# Reading a minibinder interface on Arp2/3 subunit 5

A lone tyrosine stood out among the leucines and glutamates of a mostly helical site on actin-related protein 2/3 complex subunit 5, from Dimargaritaceae. This site was the target for a 65-residue minibinder. All structures and binding effects described here came from a predictive model, not from experiments.

Target sequence: MAHRQIDVDILNNDRYIDEFEALSTQTPEEVEAQVQNKASTVRSALTRGNVQEALHLALENPPFGNRFASAQHLNGQLVMDVLSSTKTSDILSTVQALSQDEVDVLTKYIYHGLAHPATYNCGILLAWHEKVTEVGGLGTLVRMLTDNKALNA

Starting binder: SVEERLFRKAARLNGDSEKDIDEVLSLEDEEQKRLAVKFFAFVFGRRNINKFSEKERKELEEVLQ

Here is the predicted structure of the unmutated complex.
Amino acid sequence: MAHRQIDVDILNNDRYIDEFEALSTQTPEEVEAQVQNKASTVRSALTRGNVQEALHLALENPPFGNRFASAQHLNGQLVMDVLSSTKTSDILSTVQALSQDEVDVLTKYIYHGLAHPATYNCGILLAWHEKVTEVGGLGTLVRMLTDNKALNA
Amino acid sequence: SVEERLFRKAARLNGDSEKDIDEVLSLEDEEQKRLAVKFFAFVFGRRNINKFSEKERKELEEVLQ
Repeated sequence: MAHRQIDVDILNNDRYIDEFEALSTQTPEEVEAQVQNKASTVRSALTRGNVQEALHLALENPPFGNRFASAQHLNGQLVMDVLSSTKTSDILSTVQALSQDEVDVLTKYIYHGLAHPATYNCGILLAWHEKVTEVGGLGTLVRMLTDNKALNA
Repeated sequence: SVEERLFRKAARLNGDSEKDIDEVLSLEDEEQKRLAVKFFAFVFGRRNINKFSEKERKELEEVLQ
């Protein structure tokens, strides 16, 4: 059977991204600078061993939008750094500490990474996917997927 | 489809509501639906593998291919 790499980019879904970008007045350079500032705070938290703080910071104010490709890549790497730094035994408690909005953003990053297995470690992503869906069930996926589609209703 | 049947079974074993199952399966964006169905079925199929028949286990392995 042919390899089934799904080429779905949830972070850059044209329908969702176009509406999100219409509400933003920031330039790509401004958004990238914001993510670079976030990167220093995320890395500082990781250096202190505070994975929960690092994840909260990485998930804050995500740079969604086709105009923000450089910022998106950087923020995706920050999220992956935090996920990779978290002990497997701590994943569940870390997910439980997130707000619903943070879980929804995290889920978008997880699915983005699973769609790009040449770039991201899917073993790590599947481990987090399991705990996210254990905590939120399908309701988490429904919110993520229908938020993109709720703008159509 | 095979993926949708496995997804329904995995989601029911996980205790998800029929409302949420139907919502995912009614998505108009076929690629988003396929991604969600594929990875959810795989993760929760593996987690509950002892509740899947030998045929279904083979089908789960093919979902990621």

At the start, the binder's third helix ran from that tyrosine, the target's Tyr111, past Leu114, Leu126, His129 and Thr133 to Glu134. Its first two helices and nearby loops covered the target's Leu138, Val142 and Leu145. Each design was made from the running best and compared with it. Swaps always refer to binder positions.

## 1. F39T

The binder's Phe39, in the third helix, rested on the target's Leu114 and Leu126. With threonine there, the design was predicted to bind more tightly and became the running best.

Thr39 kept Leu114 and exchanged Leu126 for His129. The binder's Leu35 also reached the target's Leu114, and its Arg47 added a salt bridge to Glu130. A compact side chain may have let the helix settle better than the ring allowed.

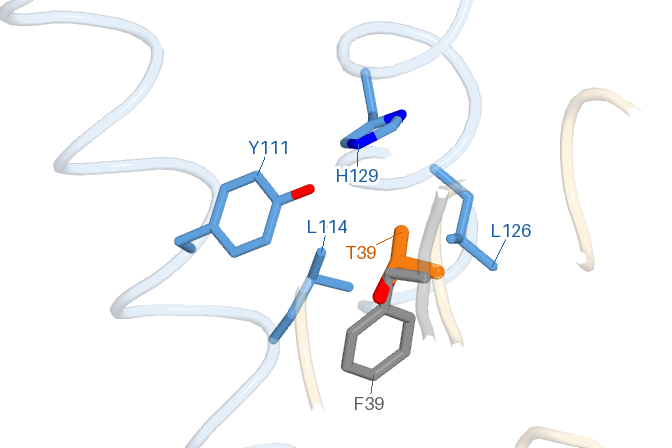
F39T beside the target's Tyr111, Leu114, Leu126 and His129, with the old side chain gray, the new one orange and target residues blue. Dashes in these pictures mark polar contacts in a single prediction; the text counts only contacts that most of the models share.

## 2. L35V

One helical turn earlier, the binder's Leu35 lay against the target's Tyr111, Leu114 and Ala115. The valine design was expected to be a weaker binder.

The model could not place it reliably. Valine is shorter and less favorable in helices, so it may have served this hydrophobic patch poorly.

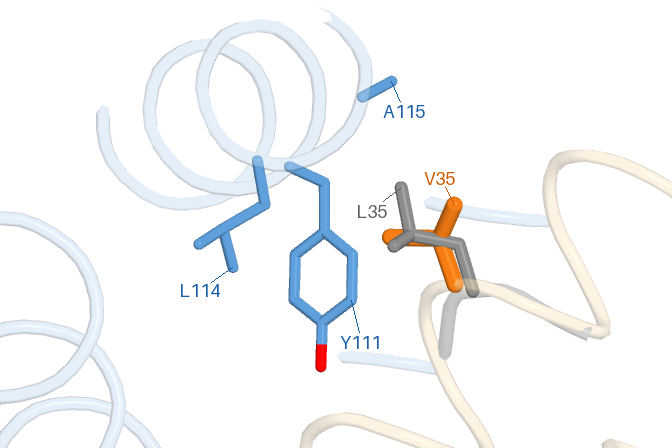
L35V with the target's Tyr111, Leu114 and Ala115.

## 3. T39Q

The binder's Thr39 touched the target's Leu114 and His129. Swapping in glutamine made binding less likely, by the model.

No dependable arrangement of the complex emerged. A longer polar side chain plausibly fitted badly in a space that suited threonine.

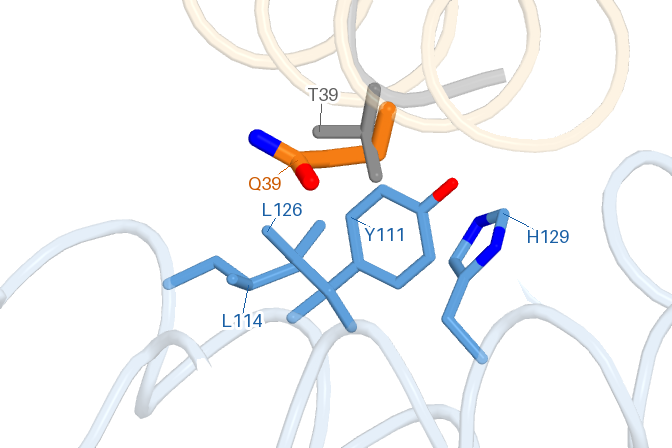
T39Q overlaid on the earlier design's pose, near the target's Tyr111, Leu114, Leu126 and His129.

## 4. D16E/R47K

The binder's Asp16, in a loop, leaned on the target's Leu138 and hydrogen-bonded to its backbone. Arg47, in the third helix, formed salt bridges with the target's Glu130 and Glu134. Together the swaps gave a large predicted gain, and both were carried forward.

Glu16 kept the hold on Leu138 and also reached Gly137, while Lys47 preserved both salt bridges. The binder's Phe44 picked up the target's Glu134. Both charges were conserved, so reach and shape probably mattered, but this design could not apportion the credit.

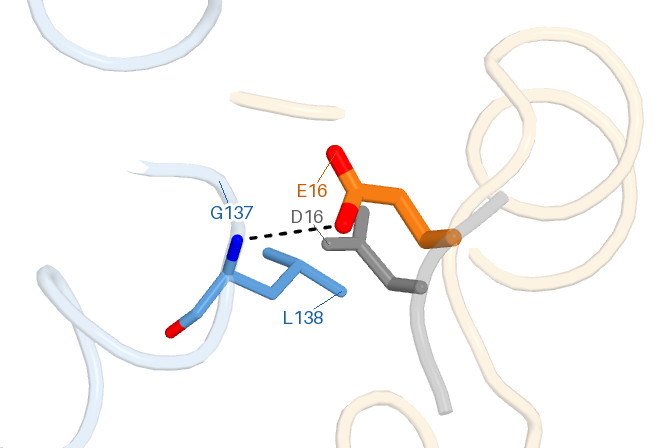
The D16E swap with the target's Gly137 and Leu138.

## 5. L27I

In the loop before the third helix, the binder's Leu27 contacted the target's Leu145. Isoleucine was expected to help, and it joined the running best.

Ile27 met the same leucine, and farther off the binder's Val43 touched the target's His129. Branching nearer the backbone may have steadied the loop, although the contacts offered no clear explanation.

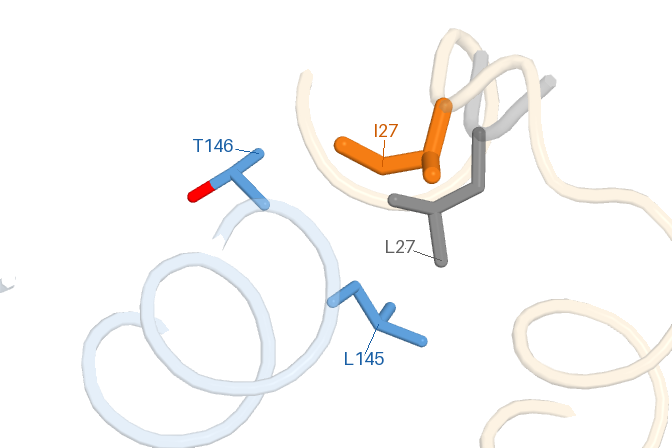
L27I with the target's Leu145 and Thr146.

## 6. L35G

This swap removed the side chain of the binder's Leu35, which covered the target's Tyr111, Leu114 and Ala115. The design was predicted to bind much more weakly.

The binder shifted, leaving Gly35 grazing the target's Asp7, and its Ala36 lost Tyr111 and Leu145. Glycine supplies almost no hydrophobic surface and loosens helices, so the swap probably removed an anchor.

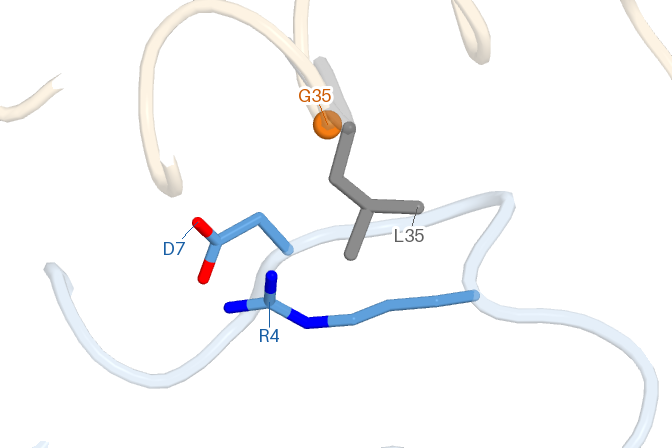
L35G near the target's Arg4 and Asp7, with the old binder laid onto the new pose.

## 7. A36Y

The binder's Ala36 sat against the target's Tyr111 and Leu145. Tyrosine in its place brought a large predicted loss.

Tyr36 kept both partners and added Leu141 and Met144, but the binder's Phe44 came away from the target's Glu134. The ring may have wedged the helix out of its preferred seat. Touching more of the target did not imply a better fit.

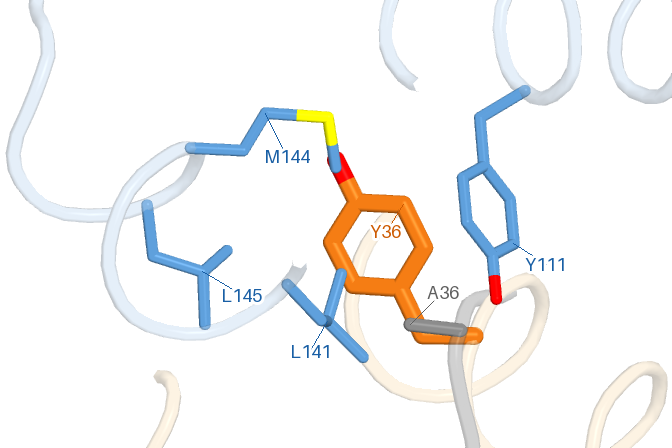
A36Y among the target's Tyr111, Leu141, Met144 and Leu145.

## 8. L35V

Valine was tried again, now alongside Glu16, Ile27 and Lys47, in place of the leucine on the target's Tyr111, Leu114 and Ala115. By the model, this design was far less likely to bind.

Val35 only skimmed that patch. New contacts from the binder's Val24 and Ala36 to the target's Leu141 did not compensate. Taken with glycine, the result suggested that this position needed leucine's reach.

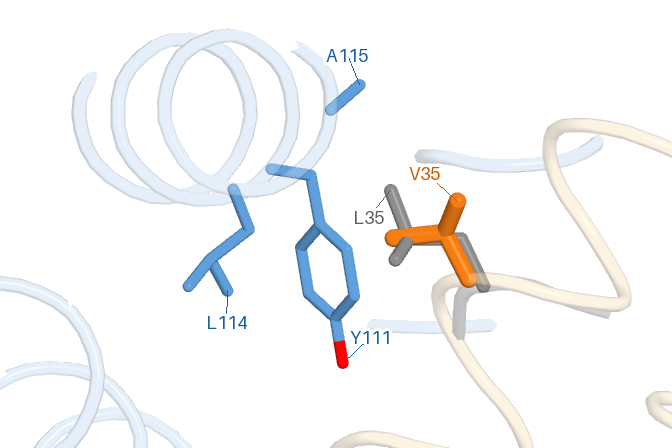
L35V facing the target's Tyr111, Leu114 and Ala115.

## 9. A36I

Isoleucine replaced the binder's Ala36, the small residue next to the target's Tyr111 and Leu145. The swap was expected to hurt.

Ile36 held the same partners, while the binder's Val43 lost the target's His129. The penalty was milder than for tyrosine, consistent with a tight space in which added bulk disturbed packing farther along the helix.

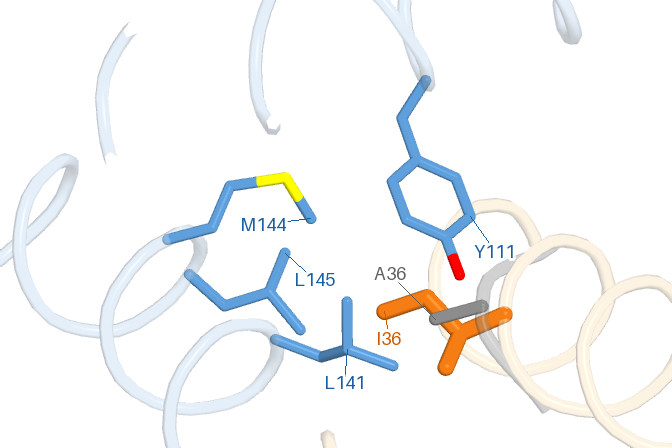
A36I with the target's Tyr111, Leu141, Met144 and Leu145.

## 10. F42K

The binder's Phe42, in the third helix, rested on the target's Leu126. With lysine, the design was expected to be a much weaker binder.

Lys42 found no lasting partner, and the binder's Val43 parted from the target's His129. A flexible, charged side chain was probably a poor substitute for a broad nonpolar ring against leucine.

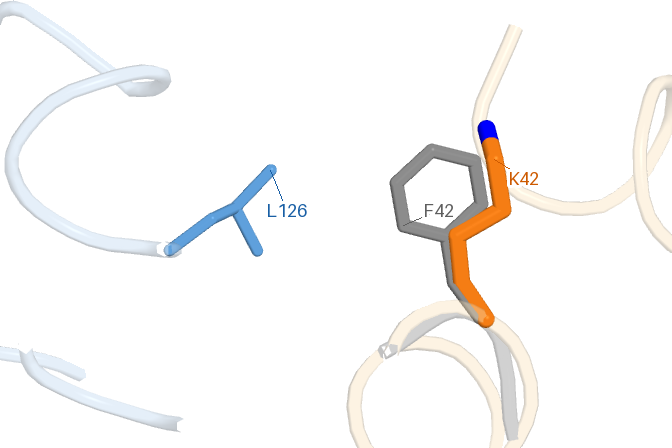
F42K beside the target's Leu126.

## 11. F42M

Methionine next took the place of the binder's Phe42 over the target's Leu126. The predicted loss was large here too.

Met42 still touched Leu126, but the binder's Leu64 no longer did, and Val43 again lost the target's His129. Hydrophobicity alone seemed insufficient. The rigid ring may also have organized the binder residues around it.

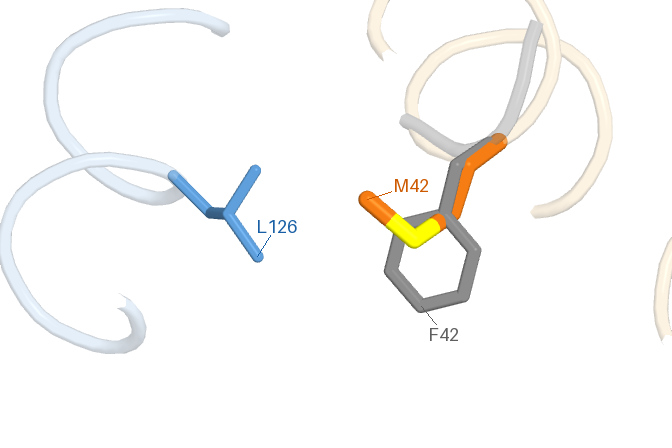
F42M beside the target's Leu126.

## 12. Q32E

Early in the third helix, the binder's Gln32 only brushed the target's Met144 and Leu145. Glutamate made the design far less likely to bind, by the model.

Glu32 ended up lightly touching Val8, near the target's N-terminus. Since the swap barely changed size, a negative charge beside nonpolar residues was the likelier problem.

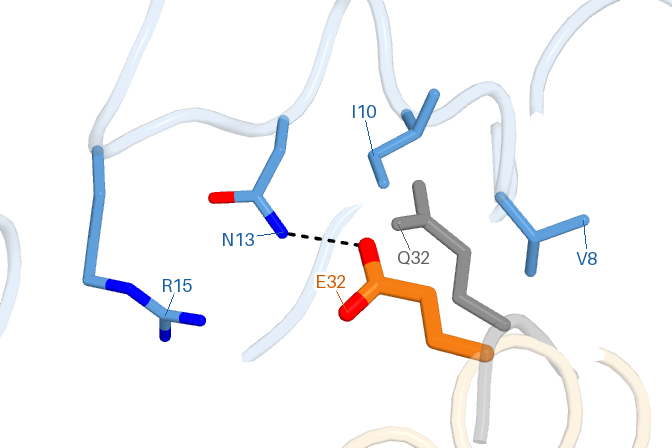
Q32E near the target's Val8, Ile10, Asn13 and Arg15, with the old binder laid onto the new pose.

## 13. K47R

The binder's Lys47 paired with the target's Glu130 and Glu134, and this swap restored the original arginine. The design was predicted to bind far more weakly.

Its placement on the target was uncertain. Arginine had formed both salt bridges in an earlier design, so charge pairing did not explain the result. The swap did isolate a preference for lysine in this background, hinting that R47K had contributed in design 4.

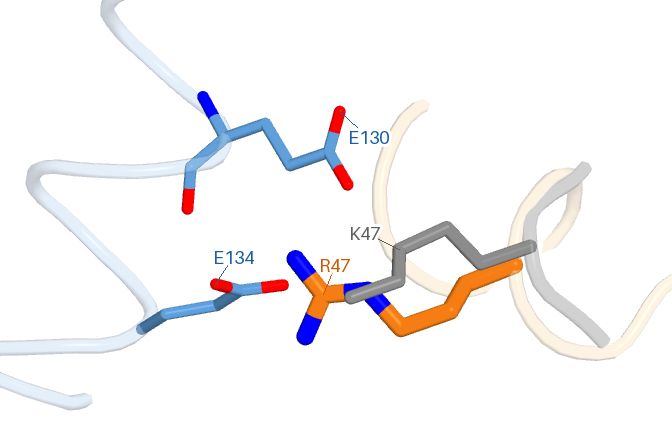
K47R overlaid on the earlier design's pose, with the target's Glu130 and Glu134.

## 14. F40R

The binder's Phe40, in the third helix, lay against the target's Thr133 and Leu138. Arginine was expected to hurt badly.

The model settled on no trustworthy complex. Trading an aromatic ring for a charged group in this largely nonpolar setting probably sacrificed packing and made burial costly.

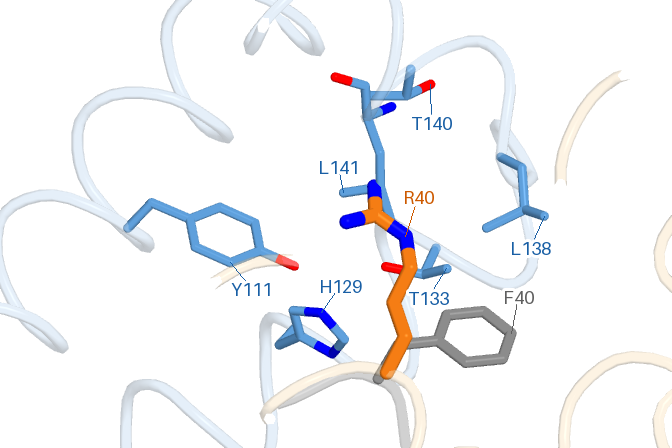
F40R overlaid on the earlier design's pose, near the target's Tyr111, His129, Thr133, Leu138 and Leu141.

## 15. A36R/K47R

Arginine replaced both the binder's Ala36, against the target's Tyr111 and Leu145, and its Lys47, which bridged Glu130 and Glu134. The pair produced a large predicted loss.

Again the binder could not be positioned with confidence. Arg36 would be expected to crowd its site, but K47R alone had already caused a large predicted loss, so the effect of A36R remained unresolved.

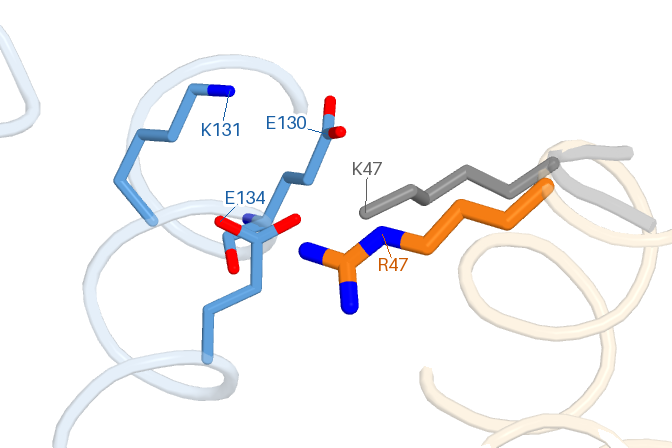
The K47R swap overlaid on the earlier design's pose, with the target's Glu130, Lys131 and Glu134.

## 16. F40Y

This swap added a hydroxyl to the binder's Phe40, whose ring met the target's Thr133 and Leu138. The design was expected to be a stronger binder and became the running best.

Tyr40 kept both contacts. The binder's Lys47 also came near the target's Lys131, a like-charge approach that was apparently tolerated. Unlike arginine, tyrosine preserved the aromatic packing, but no new hydrogen bond appeared to explain its edge over phenylalanine.

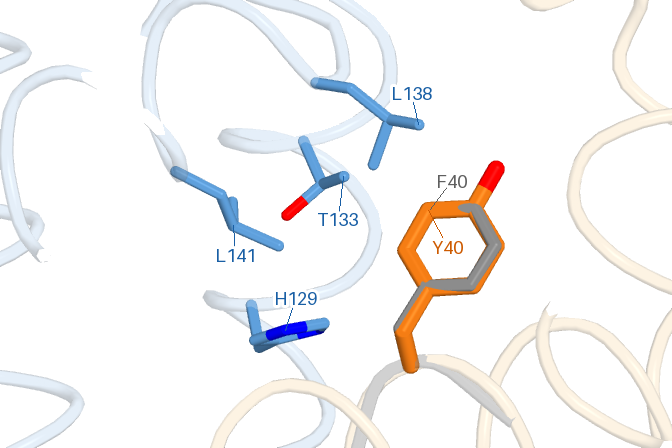
F40Y with the target's His129, Thr133, Leu138 and Leu141.

## 17. T39E

In the running best, the binder's Thr39 touched the target's His129. With glutamate, binding was predicted to be much weaker.

Glu39 lay against Tyr111 and Leu114 instead. The binder's Phe44 lost the target's Glu134, and its Leu64 lost Leu126. Phenylalanine, glutamine and glutamate had all fared worse than threonine, which pointed to a need for compactness, with charge perhaps an added burden.

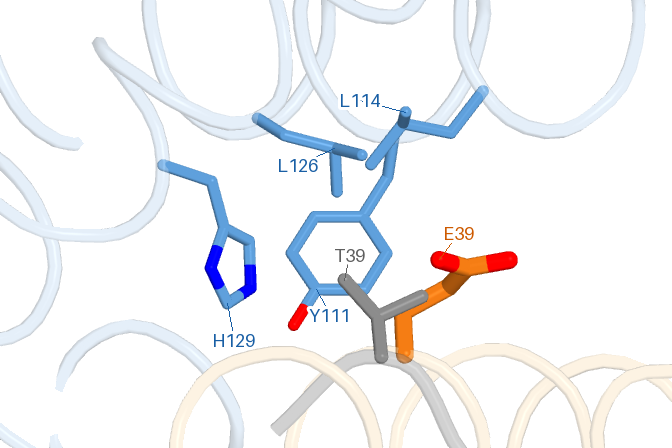
T39E among the target's Tyr111, Leu114, Leu126 and His129.

## 18. Q32F

The binder's Gln32, now in faint contact with the target's Leu145, was swapped for phenylalanine. Predicted binding was essentially unchanged, and glutamine stayed.

Phe32 made firmer contact with Leu145, and the binder's Val24 and Ala36 reached the target's Leu141, without evident benefit. The position seemed to tolerate a large neutral side chain, supporting the idea that glutamate's trouble was its charge.

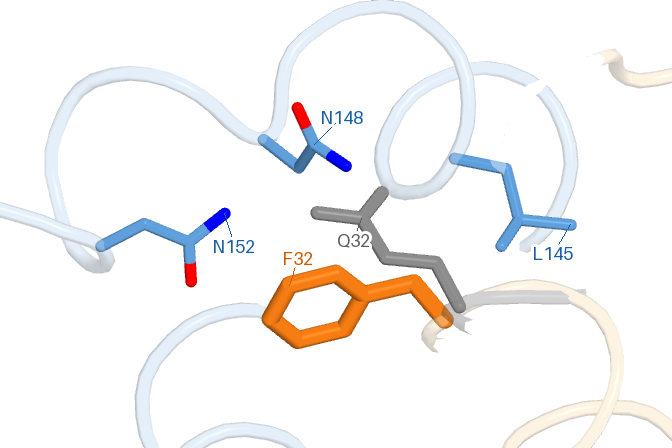
Q32F with the target's Leu145, Asn148 and Asn152.

## What the predictions favored

The best design overall was design 16, carrying D16E/L27I/F39T/F40Y/R47K. It was predicted to bind much more tightly than the starting binder, and its interface was modelled with confidence.

Final binder: SVEERLFRKAARLNGESEKDIDEVLSIEDEEQKRLAVKTYAFVFGRKNINKFSEKERKELEEVLQ

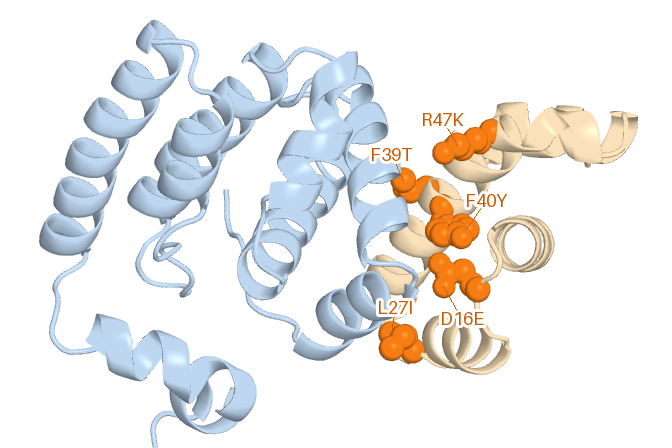
The whole final complex, with the target pale blue, the binder pale orange and side chains that differ from the start as orange spheres.

The binder's third helix carried most of the interface, and the predictions favored a particular pattern of sizes along it. Leucine at 35 covered the target's Tyr111, Leu114 and Ala115. Small residues suited 36 and 39, with alanine against Tyr111 and Leu145 and threonine against His129. Aromatic rings suited 40 and 42, with tyrosine on Thr133 and Leu138 and phenylalanine on Leu126.

At the end of that helix, lysine at 47 was preferred to arginine opposite the target's Glu130 and Glu134. In the binder's loops, isoleucine at 27 was favored against Leu145. Glutamate at 16 hydrogen-bonded to the backbone of Leu138, though it was never tested alone.

The predictions argued against shortening the binder's residue 35, enlarging 36 or 39, removing the rings at 40 and 42, and placing a negative charge at 32. In the model, this target rewarded side chains that matched the available space, and extra contacts alone brought no assurance of a gain.